# Design review: a minibinder against Streptococcus PuuR

The target is PuuR, a helix-turn-helix transcriptional regulator from Streptococcus. The site lies near the C-terminal end of the sequence shown, on two largely hydrophobic helices and their adjoining loops.

Target sequence: MEANQLQKYIAERIRECRKEQNLSQEQLSNQAGLGVKAIQNIENMKYDFKIHTLERVLTALGMTVEDFFNFPLSNNSVPITTLIDNISDLSHTKKLKIISLFNEIVKNID

Starting binder, 76 residues in four helices: SKFMKLKKMVKKEFEKIGLDELPEEGFEEFQEQFVAIVLMYKEDPERGEYLLFKFLDGDEEAIEEIRKLVEKYKNQ

Predicted structure:
């Protein structure tokens, strides 16, 4: 990760989420229980801030870590062409077994 | 969740028919897409059947639609 890349990402994401909720920098600082200029300083990348400071800001925005970083925590990141290639490599016999399994499952689940 | 319960069962069944030979990342997404299609079939059998066959054909538009269903059902 490039120097300041994470800090820049966090600053930009905070600004986006704050504007989506129609909050001023001072309003968000107050809702997070921080000093009146805390969000201004975070968004302008004035200082390094503690992880707990970010947690307070996310709580004030009503966001989880997942929502804020827009990262899937589950493993679904394969390129779509890789998935298509995997499917294309399946034999006809395996595809028929998959269809048979599908029919069994849908019969037996509520 | 219902999605995760089905995923665990589907993983076991896929292992029985040899699908675990897929790369690990691809194997997990294959399970998730299959489960999402099962759940769609229970809501709308015609749509579920369509998606199953398009998925097995490797249809890109279908796979993108199923990815959205995976996220929807994971959050239920």
């Amino acid at each position: 990760m490039e120097a300041n890349q994470l800090q820049k990402y966090i600053a930009e994401r905070i600004r986006e989420c704050r504007k989506e909720q129609n909050l001023s920098q001072e309003q968000l600082s107050n809702q997070a229980g921080l000093g009146v200029k805390a969000i201004q300083n975070i968004e302008n990348m004035k200082y390094d801030f503690k992880i707990h400071t970010l947690e307070r800001v996310l709580t004030a925005l009503g966001m989880t870590v997942e929502d804020f970083f827009n990262f899937p925590l589950s493993n679904n990141s394969v390129p779509i062409t890789t998935l298509i290639d995997n499917i294309s490599d399946l034999s006809h016999t395996k595809k028929l077994k998959i269809i048979s399994l599908f029919n069994e499952i849908v019969k037996n689940i509520d | 969740s219902k999605f995760m319960k089905l995923k665990k069962m589907v993983k076991k069944e896929f292992e029985k028919i040899g699908l675990d030979e897929l790369p690990e990342e691809g194997f997990e997404e294959f399970q998730e897409q299959f489960v999402a299609i099962v759940l769609m079939y229970k809501e709308d059998p015609e749509r579920g059947e369509y998606l199953l066959f398009k998925f097995l054909d490797g249809d890109e538009e279908a796979i993108e639609e199923i990815r959205k269903l995976v996220e929807k059902y994971k959050n239920q």

All structures and binding effects here are predictions from modelled interfaces, not measurements.

Binder helix 1 lies along target K97, L101 and I105, while helix 2 spans the site from target L83 to I109. Helix 3 meets target I87, I99 and F102, and helix 4 covers target I80 and I84. Each variant is built on, and compared with, the template, meaning the best design so far. Mutations carry forward only where stated.

## Helix 2 and its neighbouring helices

The E28D variant is predicted to be beneficial and becomes the template. Neither glutamate nor the shorter aspartate holds a steady target contact from this helix 2 position. Binder P23 newly rests against target N86, but the contacts do not clearly explain the gain.

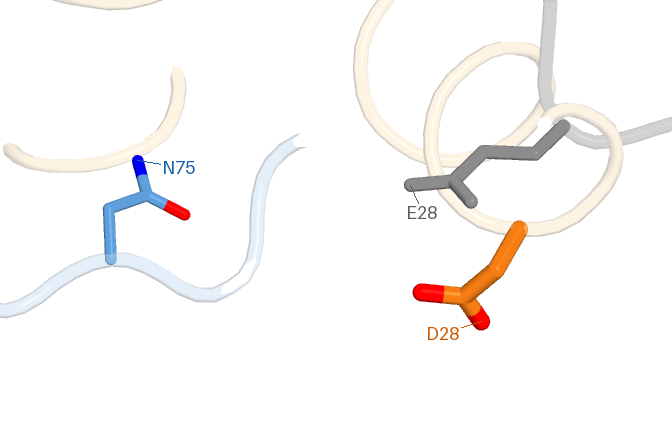
E28D near target N75, with the old side chain gray, the new one orange and the target blue. Only one of the repeated predictions is pictured each time, with dashes for its possible hydrogen bonds; the text follows the consensus of the predictions, so the two can differ.

With L6V + F53M, predicted binding holds steady. Valine in helix 1 still meets target I109, and methionine in helix 3 still meets target I99, suggesting that other hydrophobic shapes suffice. Among other shifts, binder K2 gains a hydrogen bond to the target D110 backbone, while binder E21 loses its salt bridge with target K94.

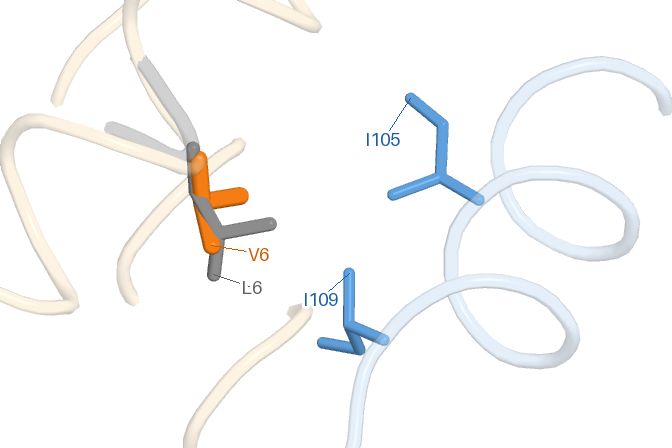
L6V beside target I105 and I109.

Should the binder carry K42F, its affinity is expected to stay about level. The helix 2 lysine lies against target I109 and hydrogen-bonds to its backbone. Phenylalanine gives up that bond but touches both target V106 and I109, plausibly an even trade.

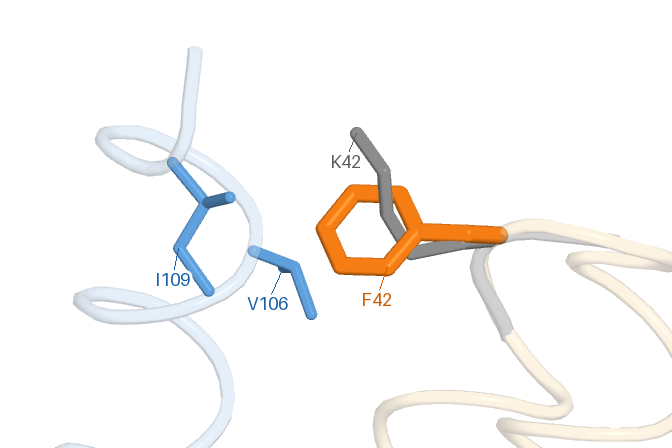
K42F with target V106 and I109.

For E13Q, the computed effect is inconsequential. Both side chains lean on target L101 from helix 1. They are nearly the same size, so the contact probably relies on their carbon stems more than on charge.

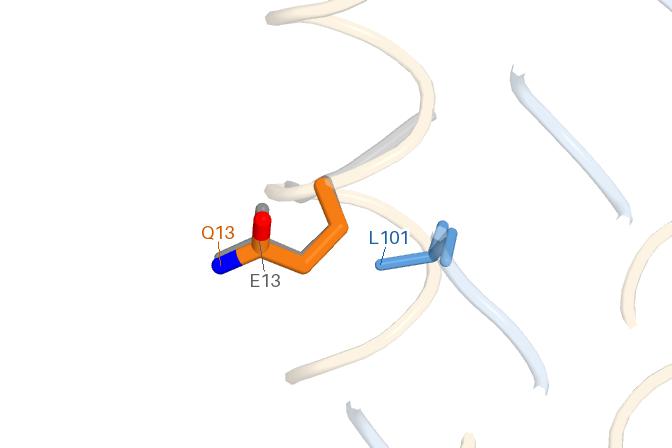
E13Q next to target L101.

With K2R + F30L, modelled binding barely moves. Binder position 2 only grazes the target's C terminus either way. In helix 2, F30 reaches target L83, I87, L90 and I98, whereas leucine keeps just I87. Binder I17 picks up target K94, but why the lost packing costs so little is unclear.

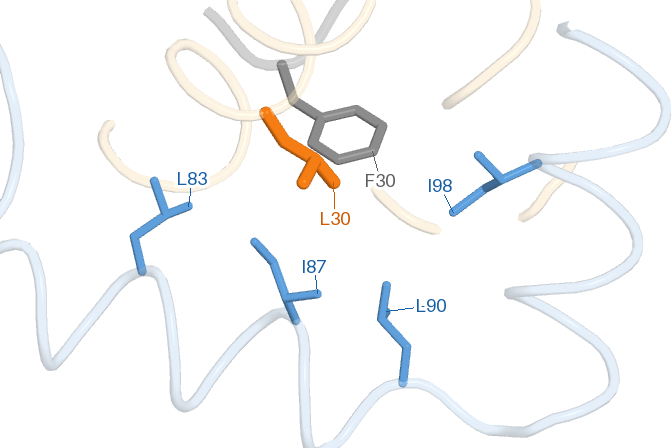
F30L among target L83, I87, L90 and I98.

## Along the face of helix 2

Should the binder carry I37A, its predicted affinity holds steady. Isoleucine sits against target F102, which alanine scarcely reaches. Binder F34, V38, Y41 and L52 also meet that ring in the starting design, which may make this contact dispensable.

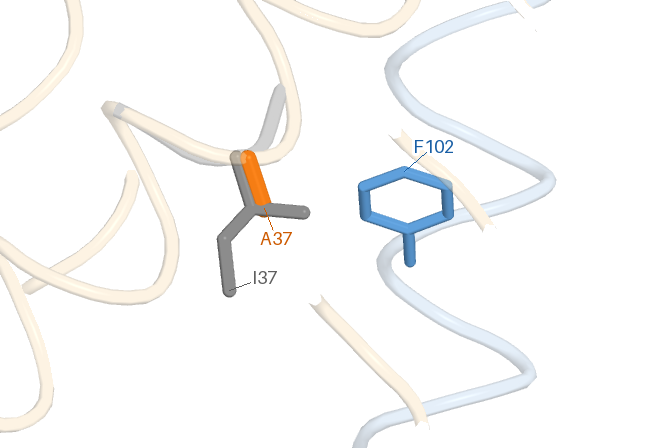
I37A beside target F102.

The E25V variant is neutral in the prediction. Glutamate, early in helix 2, only brushes target V78 and P79. Valine makes a backbone hydrogen bond to target N86, while binder I63 loses target I84, with no evident net benefit.

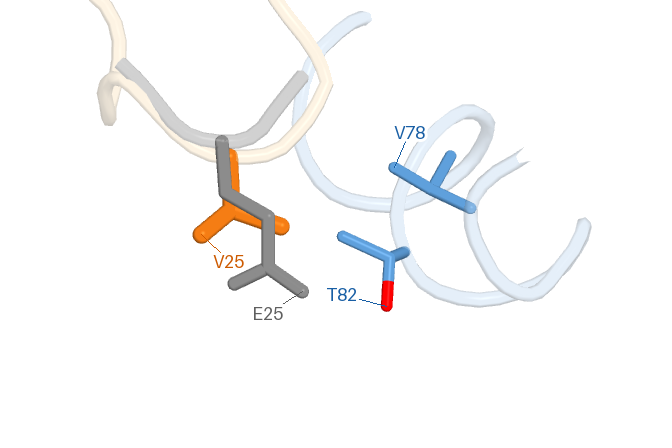
E25V with target V78 and T82.

With Y41A, computed binding is essentially unchanged. Alanine still touches target F102 and V106, as tyrosine does, and binder L52 gains target I99. The large aromatic ring appears unnecessary at this end of helix 2.

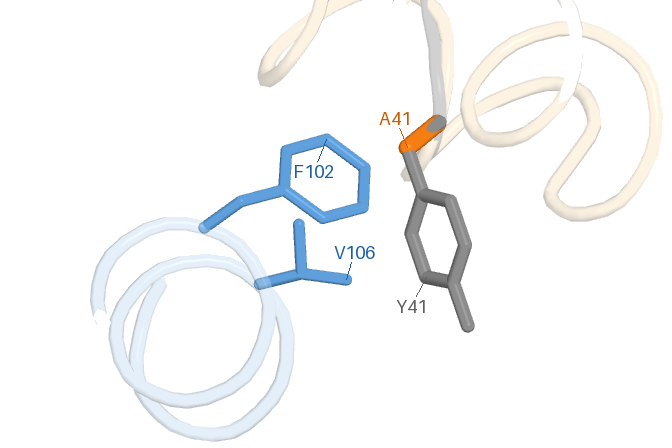
Y41A facing target F102 and V106.

Should the binder carry F34I, its affinity is expected to fall sharply. F34 sits midway along helix 2, among target I98, L101, F102 and I105. The variant cannot be placed reliably, so its contacts are unknown. A shorter, β-branched side chain probably cannot fill the space occupied by the flat ring.

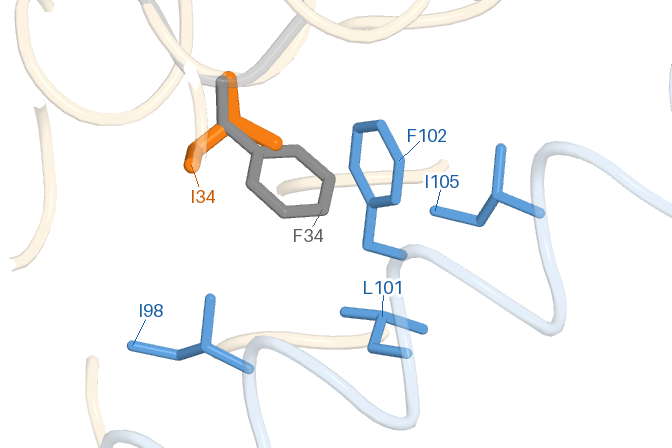
F34I overlaid on the template's pose, with target I98, L101, F102 and I105.

The predicted verdict on F14M + F30V is strongly detrimental. Methionine in helix 1 nearly loses F14's contact with target L101, and valine keeps only target I87 of F30's partners. The pose shifts, and binder E29 and Q33 leave target L83. Since the earlier leucine at position 30 sheds the same side-chain contacts without penalty, the cause may be valine's shape, F14M or both.

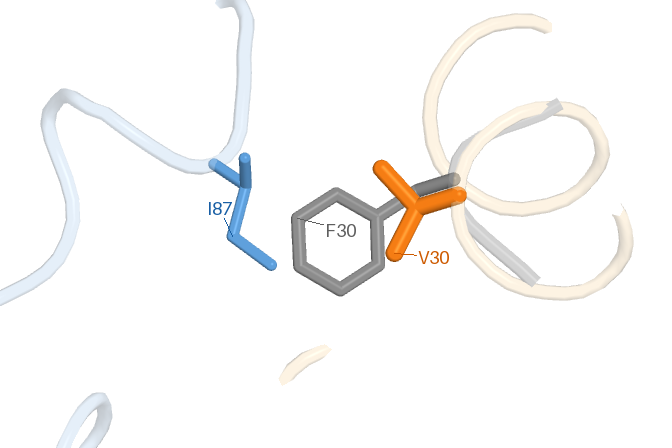
F30V beside target I87.

## The loop after helix 1 and the surrounding helices

With L22E + R67K, predicted binding weakens greatly. In the template, loop residue L22 lies on target N86 and L90, while R67 in helix 4 touches target I80 and hydrogen-bonds to the target V78 backbone. No trustworthy pose emerges for the variant. A charge beside target L90 or lysine's shorter reach could each be responsible.

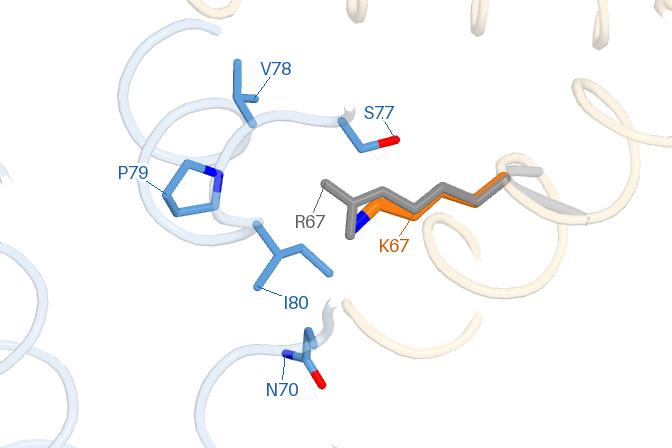
R67K overlaid on the template's pose, near target S77, V78, P79 and I80.

Should the binder carry E64L, its modelled affinity stays about the same. Both residues meet target I80 from helix 4, so extra hydrophobicity seems to add little there. Elsewhere, binder K74 gains a salt bridge with target E66, and binder I63 loses target I84.

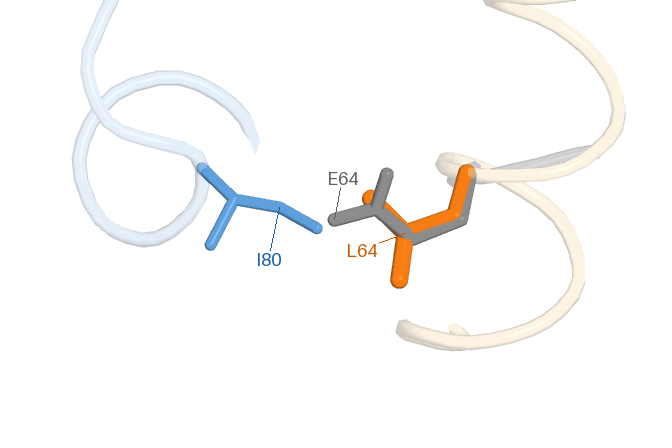
E64L next to target I80.

The I17W + I37A variant is computed to be detrimental. Tryptophan in helix 1 keeps isoleucine's contact with target K97, adds target I98 and L101, and makes a backbone hydrogen bond to target K94. However, binder E21 loses its salt bridge, and binder P23 and F30 lose target N86 and L83, respectively. A37 again scarcely reaches target F102. Because I37A alone is neutral, tryptophan's bulk is the likelier problem.

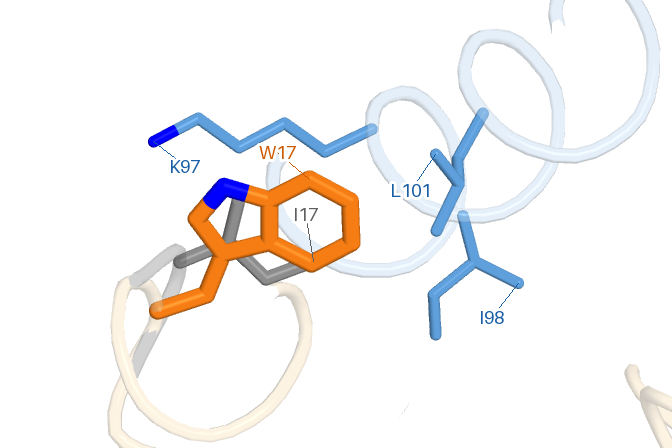
I17W with target K97, I98 and L101.

With E13M + I37Y, binding is predicted to weaken severely. The original residues touch target L101 and F102, respectively, but the variant's placement is too uncertain to read. Position 37 tolerates shrinking, yet tyrosine may overcrowd it. A contribution from E13M cannot be excluded.

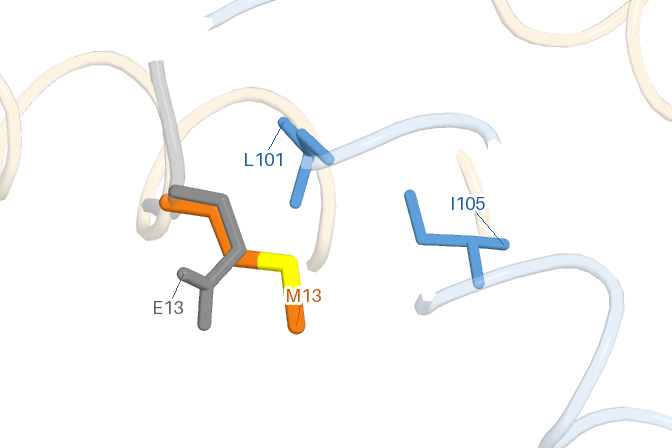
E13M overlaid on the template's pose, beside target L101 and I105.

Should the binder carry L22M + E64K, its affinity is expected to rise, and both mutations join E28D in the template. Methionine keeps the loop's contacts with target N86 and L90, and lysine keeps helix 4's contact with target I80. Flexible methionine may fit better, or the charge reversal may help, but the contacts neither explain the gain nor separate the mutations.

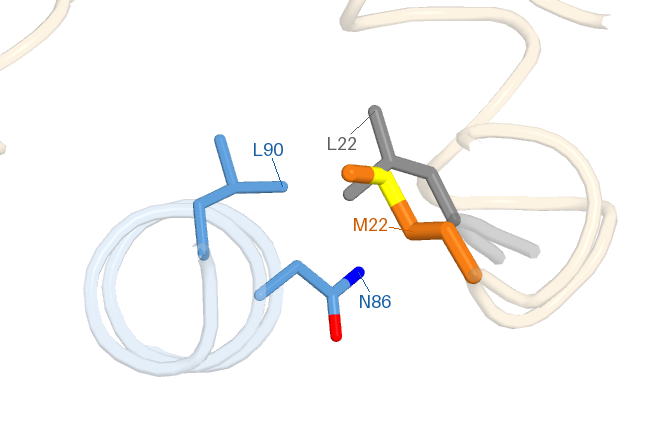
L22M beside target N86 and L90.

## Across both target helices

For E29A + F34K, the predicted effect is highly detrimental, and no dependable pose results. In the template, E29 touches target L83 and F34 occupies the hydrophobic patch around target F102. Burying lysine's charge there is the likely cost, consistent with the sensitivity seen in F34I, although E29A is not tested alone.

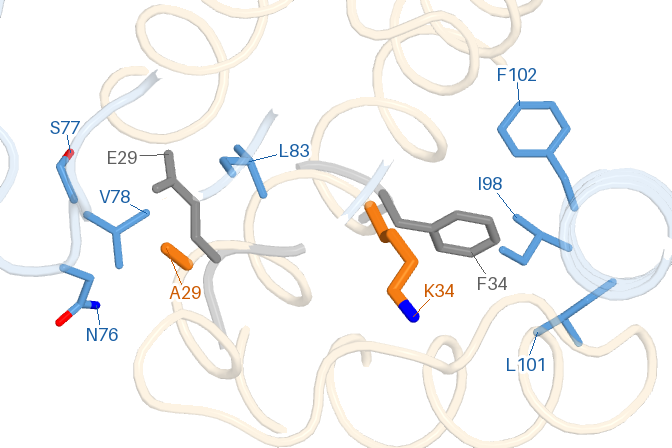
E29A + F34K overlaid on the template's pose, with target L83, I98, L101 and F102.

With K42I, computed binding holds steady. Isoleucine rests on target I109 as lysine does, and binder Q33 regains target L83. Together with K42F, this suggests that position 42 does not need its charge.

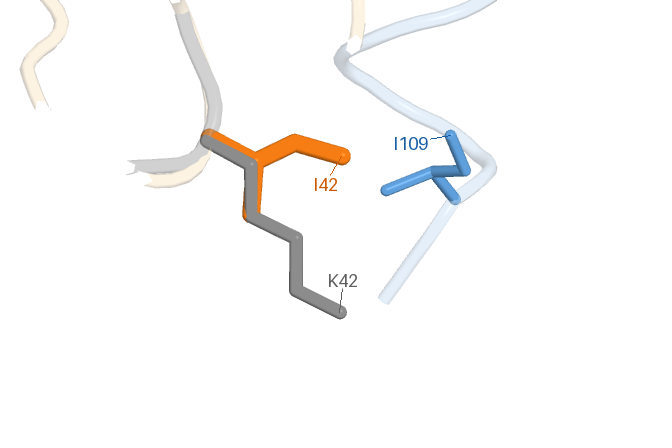
K42I next to target I109.

Should the binder carry G26V, its predicted affinity rises, and the mutation enters the template. Glycine in helix 2 only skims target V78, L83 and N86, whereas valine settles against L83 and N86. It plausibly fills a gap, outweighing the loss of binder F30's contact with target L83 and binder G18's backbone hydrogen bond to target K94.

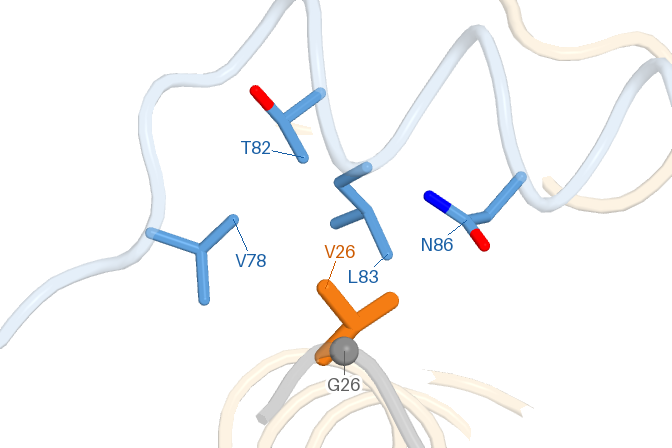
G26V among target V78, T82, L83 and N86.

The modelled verdict on F55K + E60V is detrimental. Lysine in helix 3 hardly reaches target I87, which F55 covers, and valine in helix 4 keeps target I80 but loses I84. Binder V26 also leaves target L83, and binder I63 leaves target I80 and I84. Packing along this target helix appears to loosen, though neither mutation can be singled out.

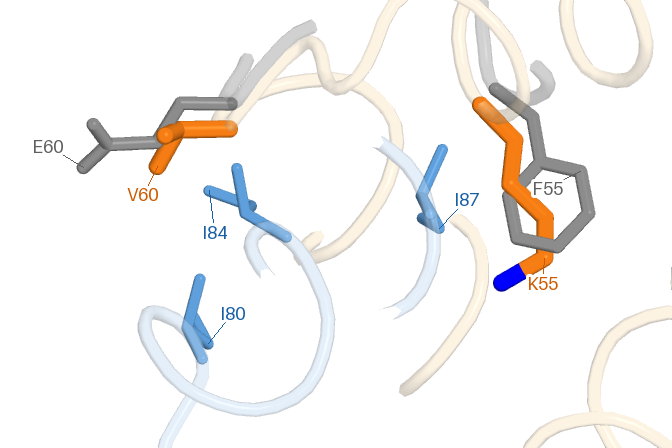
F55K + E60V with target I80, I84 and I87.

## The whole interface

The best design carries L22M + G26V + E28D + E64K. It is predicted to bind far better than the start, with a confidently modelled interface.

Final sequence: SKFMKLKKMVKKEFEKIGLDEMPEEVFDEFQEQFVAIVLMYKEDPERGEYLLFKFLDGDEEAIKEIRKLVEKYKNQ

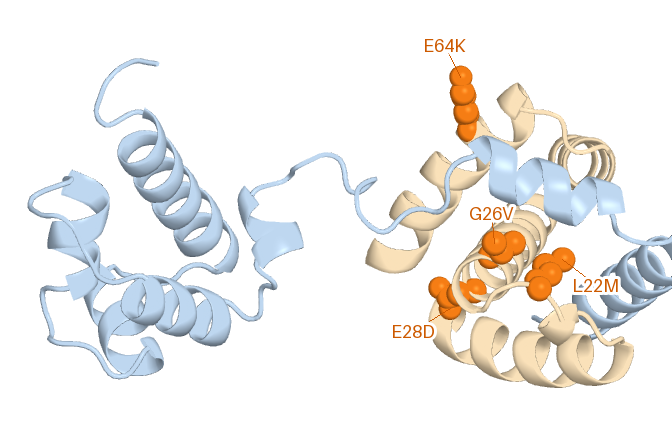
The final complex, with the target pale blue, the binder pale orange and the mutated side chains as orange spheres.

The predictions favor close-fitting hydrophobic cover across both target helices. The clearest requirement is binder F34 against target I98, L101, F102 and I105, where even isoleucine is a poor substitute. A small hydrophobic side chain, valine, is preferred to glycine at binder position 26, facing target L83 and N86. Binder D28 and the M22 and K64 pair are also favored, for less evident reasons.

On the weaker evidence of paired mutations, the predictions support keeping binder F14 on target L101, phenylalanine or leucine at binder position 30, binder F55 on target I87, and binder R67 at the target V78 backbone. Binder positions 13, 25, 41 and 42 accept the single substitutions tried without predicted gain.

The changes to avoid appear to be new charges on hydrophobic contacts at binder positions 22, 34 and 55, and large aromatic rings at 17 and 37. In these models, a side chain's fit matters more than how many target residues it reaches.